The target was a DNA-formamidopyrimidine glycosylase family protein from Acetobacteraceae: MPELPEVETVMRGMRVHLEGHTISHASTHHTGLRWPFPPGLAKALSGRRVGGFARRGKYILITLSGGMVALLHLGMSGRIVLSRPDADEPVAPPARPAHLVIETRAGARCGLVDPRRFGMVDLV

The starting binder was a 115-residue nanobody: QVQLVESGGGLVQAGGSLRLSCAASGFSFDPIVEAWYRQAPGKEREWVAAIIIVLKITKYADSVKGRFTISRDNAKNTVYLQMNSLKPEDTAVYYCYVIDDRPYWGQGTQVTVSA

Here is the predicted structure of the unmutated complex.
């Protein structure tokens, strides 16, 4: 189970890849995790600039352009898979689909993989 | 475990005001988000207003901006929705939504605005 220091490390990794970048594409697999994804989650994320990151407990909060905030909780099994746009060779796709994928215009990719689906994603 | 109890709903004439309360009780209450949603008959539940506590942001749906105010009283673990200049289209069941260790929903309180 991700503990507070692990959640902080994940948030910092996401920040390095995403902060200041515009989301070019987002996609989801399945209808949700422990709870349904917000309706239209992928569409709502597309085109938004990532403004910043904050953490409260085990929640990661992501500020987006237009005043939107995404909330992310990894639950017990969730993890974030990150890839950088400067890789010399394409990174092989993960062995199983991420439940949420965010790609930036600069080519960074962030995937949430949550095999037990105990996590949470919300937009507020 | 957190319990949410809404109150303050009722019948009011158009142009009137109501204040909804959502009292939170339970173990280790430390909310991240406090919000109000509403659901009119035959419609999907829609977001109305929210406080994102760690970011110190309050937000409102366009349909209620300037008329509704969300606030909280930390000492009472209570979140409020002050609803002014009410319209018949504001008629709905209003639900309190709080994210603490996990999301919680209240049971809802009916608001009816007569013409």
């Amino acid at each position: 189970m991700p503990e507070l220091p692990e959640v902080e490390t994940v948030m910092r990794g996401m920040r390095v890849h995403l902060e200041g970048h515009t989301i070019s594409h987002a996609s989801t697999h399945h209808t949700g995790l422990r709870w349904p994804f917000p309706p239209g989650l992928a569409k709502a994320l597309s085109g938004r600039r990532v403004g910043g990151f904050a953490r409260r407990g085990k929640y990661i909060l992501i500020t987006l352009s237009g005043g939107m905030v995404a909330l992310l909780h990894l639950g017990m099994s969730g993890r974030i898979v990150l890839s950088r746009p400067d890789a010399d060779e394409p990174v092989a796709p993960p062995a199983r689909p991420a439940h949420l994928v965010i790609e930036t215009r600069a080519g960074a990719r962030c995937g949430l993989v949550d095999p037990r689906r105990f996590g949470m994603v919300d937009l507020v | 475990q957190v319990q949410l109890v809404e109150s303050g709903g009722g019948l009011v004439q158009a142009g009137g005001s109501l204040r909804l309360s959502c009292a939170a009780s339970g173990f280790s209450f430390d909310p991240i988000v406090e919000a109000w949603y509403r659901q009119a008959p035959g419609k999907e539940r829609e977001w109305v207003a929210a406080i994102i506590i760690v970011l110190k942001i309050t937000k409102y749906a366009d349909s209620v901006k300037g008329r509704f105010t969300i606030s909280r009283d930390n000492a009472k673990n209570t979140v409020y929705l002050q609803m002014n200049s009410l319209k018949p289209e504001d008629t709905a069941v209003y639900y309190c939504y709080v994210i603490d260790d996990r999301p919680y929903w209240g049971q809802g309180t009916q608001v009816t605005v007569s013409a």

The site was a largely hydrophobic stretch of target strands bearing Y59, L61, V69, L71, M120 and V124, together with the charged R56 and D122, the backbone of G67 and the loop residue W35. All three CDR loops of the binder touched it. Residues are numbered sequentially along each chain, not by an antibody scheme. Nothing was measured in a laboratory: every structure and every effect was a computed prediction.

The first mutant was I32V/V33L/D100S/P103K. Binder I32 had rested on target R56, Y59 and L61, V33 on L71, and P103 on W35 and M120, while D100 grazed Y59. Relative to the start, predicted affinity was neither raised nor lowered. L33 additionally reached target V124, the S100 backbone hydrogen-bonded to Y59, and K103 formed a salt bridge with D122. These added contacts brought no evident net benefit, and the starting design remained the running best.

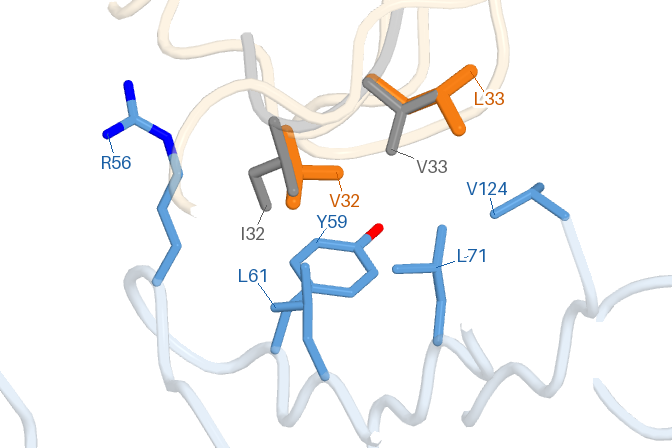
I32V and V33L beside target R56, Y59, L61, L71 and V124, with old side chains gray, new ones orange and target residues blue. Throughout, dashed lines are the polar contacts of just the one model drawn; the text follows the consensus of the predictions, so the two can differ.

In I57Q/K59N/P103R, binder I57 had lacked a steady partner, K59 had hydrogen-bonded to the target backbone at G67 and V124, and P103 had lain against W35 and M120. With these mutations, the modelled complex seemed more tightly bound, and the mutant became the running best. N59 and R103 preserved the old contacts, Q57 added a hydrogen bond to the target's G67 backbone, and binder W47 and A50 settled against V124. Amides suit exposed backbone, which may explain the gain, although no mutation was tested alone.

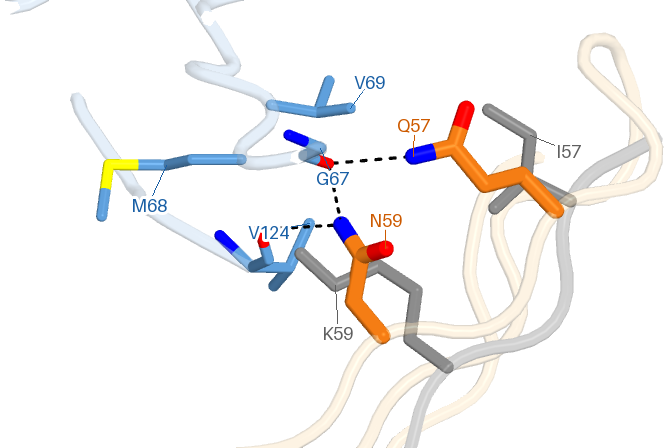
K59N and I57Q beside target G67, M68, V69 and V124.

I32V/V54Q/I99W altered binder I32 and V54, both near target R56 and L61, and I99, which leaned on Y59 and M120. This variant was predicted to bind far worse. It had no reliable pose from which to read contacts. The bulky tryptophan may have crowded the interface, or the polar glutamine may have suited target L61 poorly.

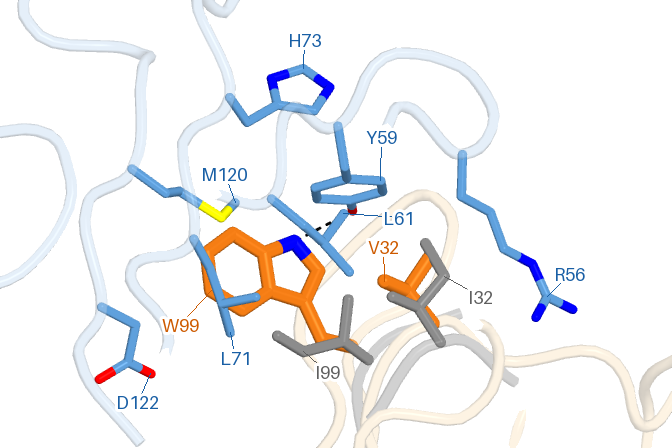
I99W and I32V among target R56, Y59, L61, L71 and M120.

S28T/I32V/V33L/D100A changed binder S28, which had no steady contact, I32 and V33, which covered target R56, Y59, L61 and L71, and D100, at the fringe of Y59. Under these mutations, computed affinity moved upward, and all four were carried forward. V32 gave up target L61, while the longer L33 spanned L71 and V124. Broader hydrophobic coverage may have helped, but the same pair had appeared in the neutral first mutant, so the accompanying mutations or the background probably mattered.

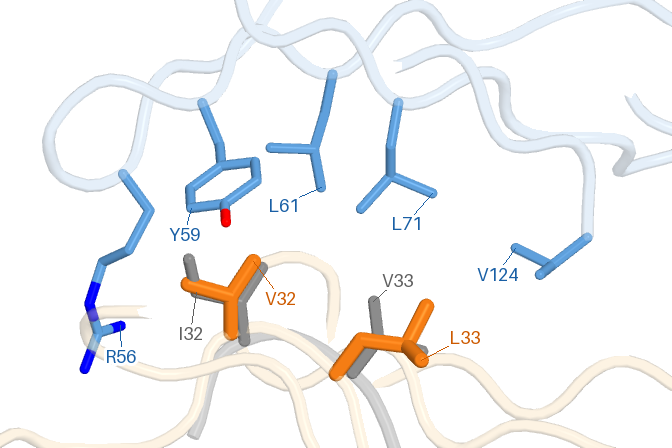
I32V and V33L against target R56, Y59, L61, L71 and V124.

Before L55F/Y97W, binder L55 had nestled against target L61, T63 and V69, and Y97 had hydrogen-bonded to D122. With the pair in place, predicted binding fell. F55 extended to target A54, but W97 only brushed D122, which bonded to binder Y37 instead, and L33 left target L71. The larger rings may have disturbed the fit of their neighbours.

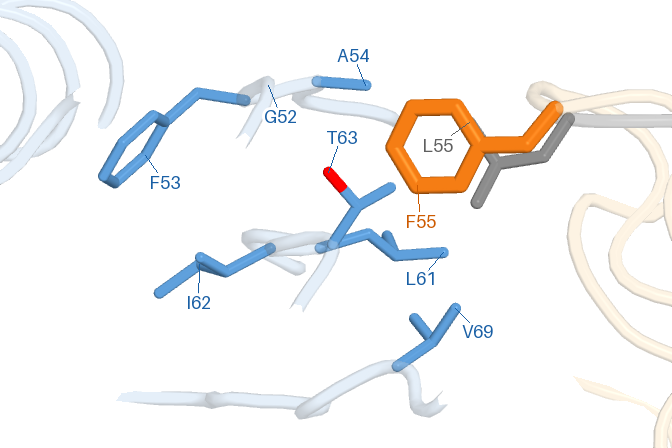
L55F beside target A54, L61, T63 and V69.

Q57E/N59K/R103K replaced the binder's two backbone-binding amides and R103, which by now formed a salt bridge with target D122 as well as lying on W35 and M120. The expected affinity fell sharply, and no dependable pose emerged. Lysine had been accommodated earlier at both 59 and 103, which cast some suspicion on E57: a carboxylate cannot donate a hydrogen bond to a backbone carbonyl.

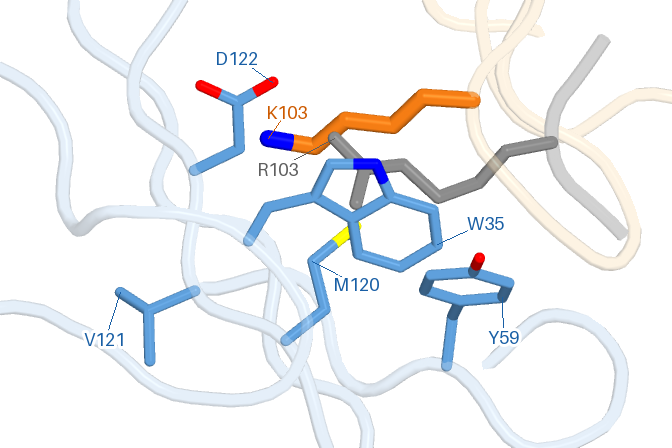
R103K beside target W35, M120 and D122.

The next mutant was D30E/V32I/Q57P/Y97H. Binder D30 had paired with target R56, V32 had touched R56 and Y59, and Q57 and Y97 had hydrogen-bonded to G67 and D122, respectively. Relative to the running best, predicted affinity was greatly lowered, and the binder could not be placed with confidence. Proline was a plausible cause, since it removes the side-chain amide and constrains the backbone.

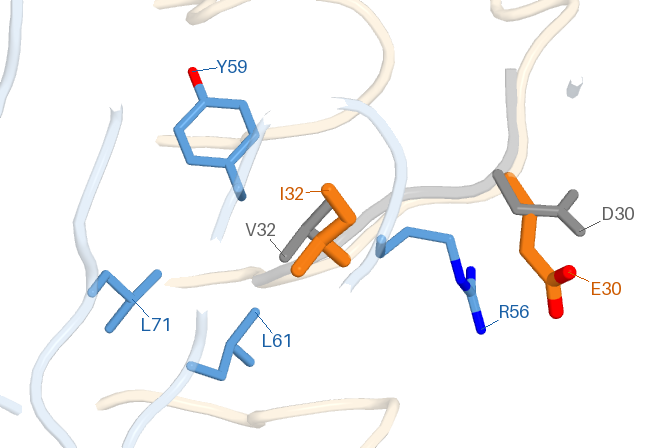
V32I and D30E near target R56, Y59, L61 and L71.

In P31Y/N59Y/I99Y/R103D, binder P31 had skimmed target R56, N59 had held G67 and V124, I99 had covered Y59 and M120, and R103 had paired with D122. The computed complex seemed much more loosely bound, and its geometry was uncertain. Aspartate near target D122 could have turned attraction into repulsion, and three new tyrosines may have been too bulky.

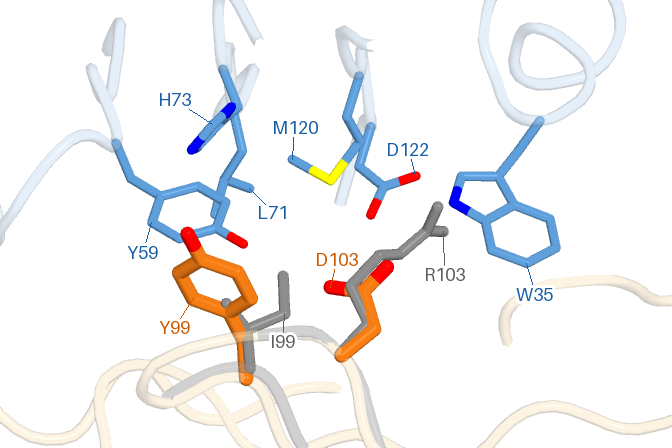
I99Y and R103D laid onto the earlier design's pose, with target W35, Y59, M120 and D122.

L33V/Q57N shortened two binder side chains by one carbon each: L33, which had spanned target L71 and V124, and Q57, which had reached the G67 backbone. The variant was predicted to bind far worse. V33 scarcely met its two partners and N57 had no steady contact, although the binder's P31 backbone gained a hydrogen bond to target R56. Both mutations conserved chemical character, so lost reach was the likely explanation.

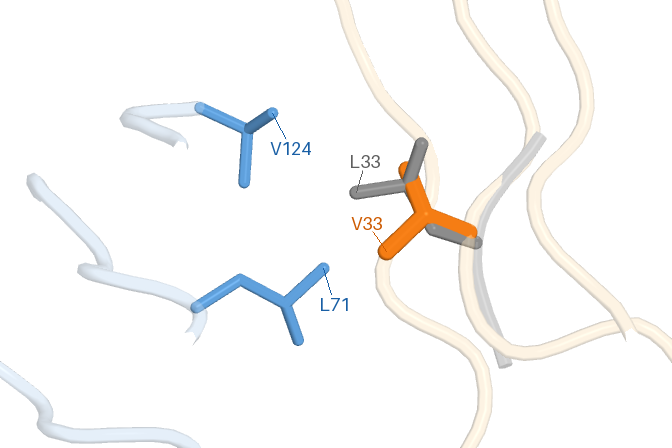
L33V facing target L71 and V124.

F29S/Q57E/N59K/R103K combined a mutation at binder F29, which had no lasting target contact, with the earlier trio facing target G67, V124 and D122. Under this combination, modelled affinity moved steeply downward, again without a trustworthy pose. The serine offered no rescue, and disruption of the polar contacts remained the simplest reading.

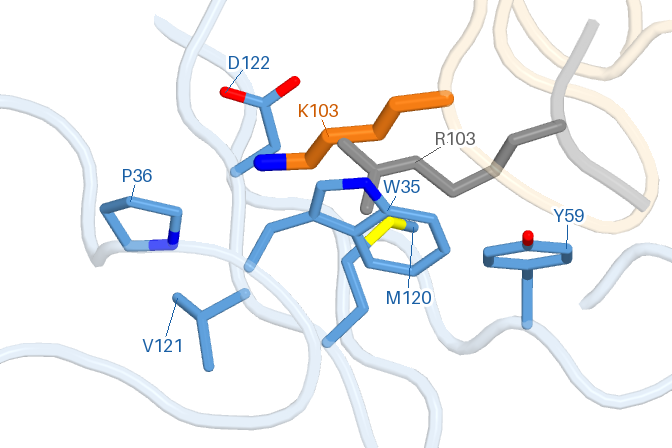
R103K near target W35, P36, M120 and D122.

D30E/Y97N concerned the binder's salt bridge from D30 to target R56 and its hydrogen bond from Y97 to D122. With both mutations in place, predicted binding rose, giving a new running best. E30 kept the salt bridge, N97 made no steady contact, and the binder's framework Y37 took over the bond to D122. Binder I99 gained target L71 as L33 lost it, and R103 slipped off M120. A smaller residue at 97 may have eased the fit, but the Y37 bond alone was an unlikely explanation, having also appeared with L55F/Y97W.

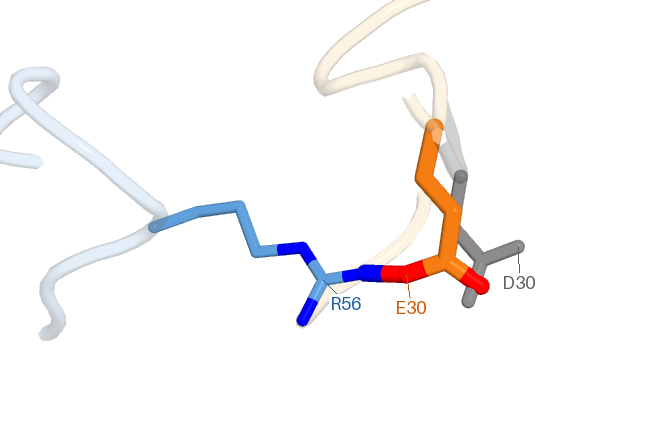
D30E opposite target R56.

Before V54D/N59V, binder V54 had sat on target L61, and N59 had bonded to the backbone of G67 and V124. With these mutations, computed affinity fell steeply, leaving no reliable pose. A valine side chain cannot make those hydrogen bonds, and aspartate is costly to bury against leucine, so either could have been responsible.

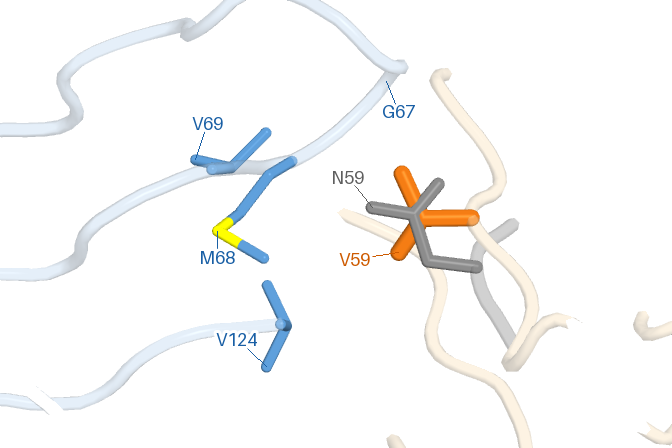
N59V beside target G67, M68, V69 and V124.

In V32A/N59Q/R102T, binder V32 had rested on target R56 and Y59, N59 had bridged G67 and V124, and R102 had just reached Y59. Relative to the running best, predicted affinity was much lower. A32 retained its partners and T102 made only glancing contacts, while Q59 kept the hydrogen bond to target G67 but lost that to V124. New contacts from binder P31 and I53 to R56 did not compensate. Glutamine may have fitted the two backbone sites less well, and alanine probably buried less surface.

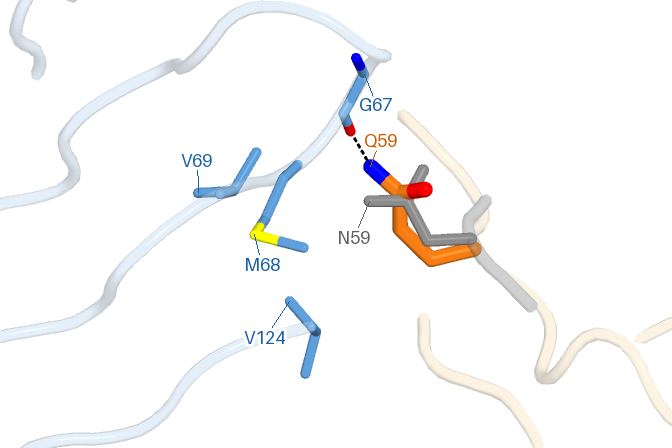
N59Q beside target G67, M68, V69 and V124.

E30T/I99T replaced binder E30, the charged partner of target R56, and I99, which lay across Y59, L71 and M120. The modelled complex seemed about as tightly bound, and the running best was unchanged. T30 touched R56 without a salt bridge, T99 kept only Y59, and binder R103 regained M120. The salt bridge thus appeared dispensable, and R103 may have made up for some of the lost packing.

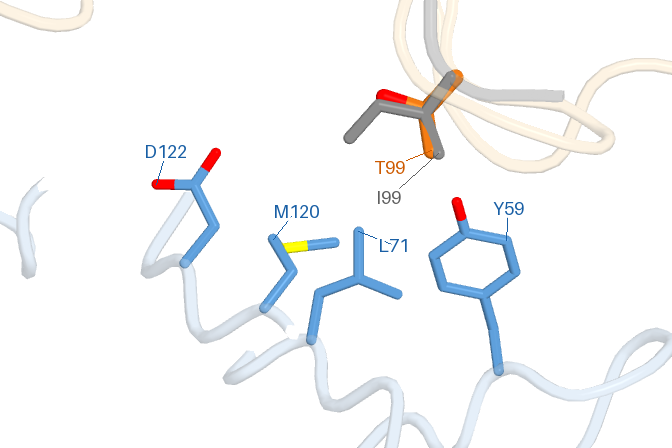
I99T among target Y59, L71, M120 and D122.

V32E/N59T/D101T/R103Q ranged across the site. Binder V32 had contacted target R56 and Y59, N59 had held G67 and V124, D101 had grazed Y59, and R103 had engaged W35 and D122. This variant was expected to bind far worse, and its placement was unresolved. A shorter side chain at 59, lost charge at 103 and a partly buried carboxylate at 32 were all possible causes.

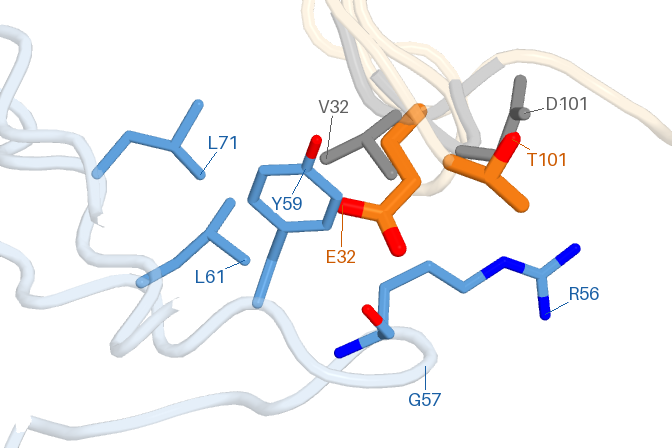
V32E and D101T laid onto the earlier design's pose, with target R56, Y59, L61 and L71.

Before V32Y/V54M/L55V, binder V32 had covered target R56 and Y59, V54 had touched L61, and L55 had spanned L61, T63 and V69. Under these mutations, predicted affinity moved far downward. Y32 added a hydrogen bond to the target's R56 backbone and M54 spread over A54, R55, R56 and L61. However, V55 kept only a faint contact with T63, and binder I99 lost L71 and M120. The gains, including binder L33 on L71, apparently could not repay the lost hydrophobic packing.

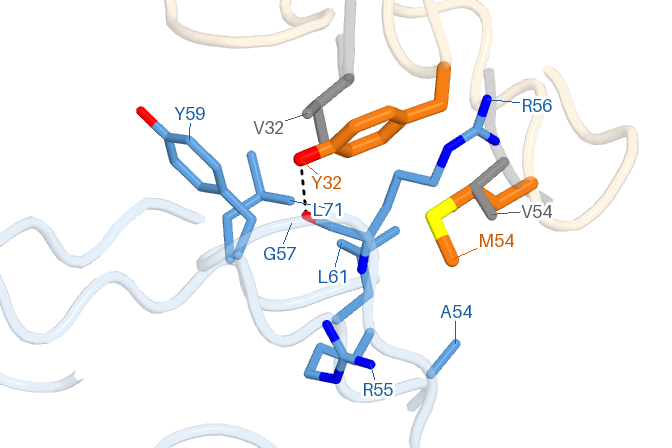
V32Y and V54M beside target A54, R55, R56, Y59 and L61.

T58I/R102G changed two peripheral binder residues: T58 had no steady partner, and R102 only brushed target Y59. With the pair in place, computed binding rose, and both were kept. Neither new residue gained a contact, while binder R103 recovered target M120 and I99 lost L71. The contacts did not explain the improvement, which may have come through loop conformation.

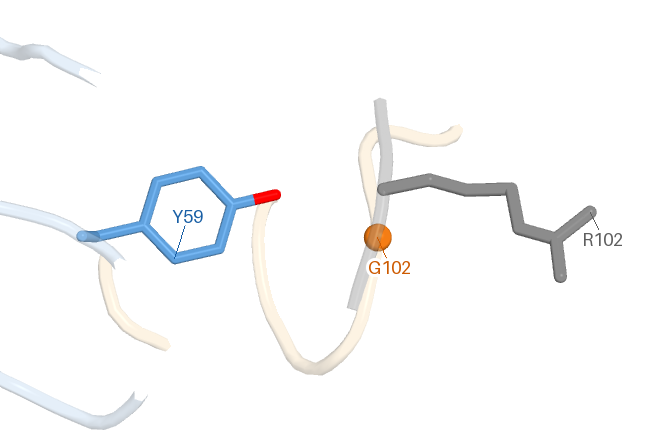
R102G near target Y59.

I53P/K56R involved two binder CDR2 residues without steady target contacts. With these mutations, predicted affinity stayed about where it was, and neither was adopted. The replacements also made no steady contact, consistent with positions that contributed little directly.

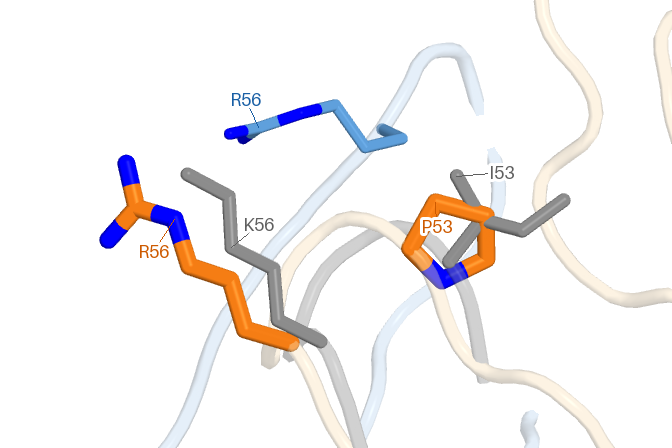
Binder mutations I53P and K56R, shown with the target's R56.

The best design overall was therefore the one produced by T58I/R102G. It carried S28T/D30E/I32V/V33L/I57Q/T58I/K59N/Y97N/D100A/R102G/P103R, had a confidently modelled interface and was predicted to bind far better than the start.

Its sequence was: QVQLVESGGGLVQAGGSLRLSCAASGFTFEPVLEAWYRQAPGKEREWVAAIIIVLKQINYADSVKGRFTISRDNAKNTVYLQMNSLKPEDTAVYYCNVIADGRYWGQGTQVTVSA

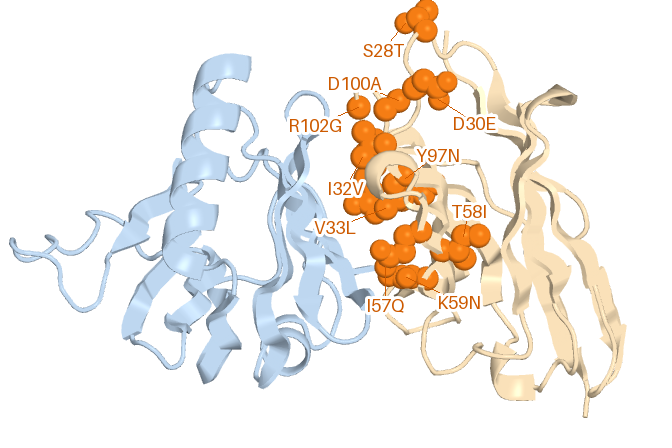
The whole final complex, with the target pale blue, the binder pale orange and side chains that differ from the start as orange spheres.

The predictions favored medium-sized aliphatic side chains over the target's strands: binder V32 on target R56 and Y59, L33 on V124, I52 on V69 and V124, V54 on R56 and L61, and L55 on L61 and V69. Binder W47 and A50 added to the packing around V124. Among polar contacts, they favored amides of particular lengths, glutamine at 57 for the target's G67 backbone and asparagine at 59 for both G67 and V124. Arginine at 103 combined packing on target W35 and M120 with a salt bridge to D122, which binder Y37 also engaged. Binder positions 30 and 99 tolerated threonine together, and 53 and 56 also accepted change.

The predictions disfavored mutants that shortened binder L33 or L55, put polar residues at 54, or introduced large rings at 55 or 99. Once Q57, N59 and R103 were present, every mutant that replaced any of them was predicted to bind far worse. Because the mutations came in groups, these assignments remained inferences, but together they favored preserving the fitted hydrophobic surface and its polar anchors over simply adding contacts.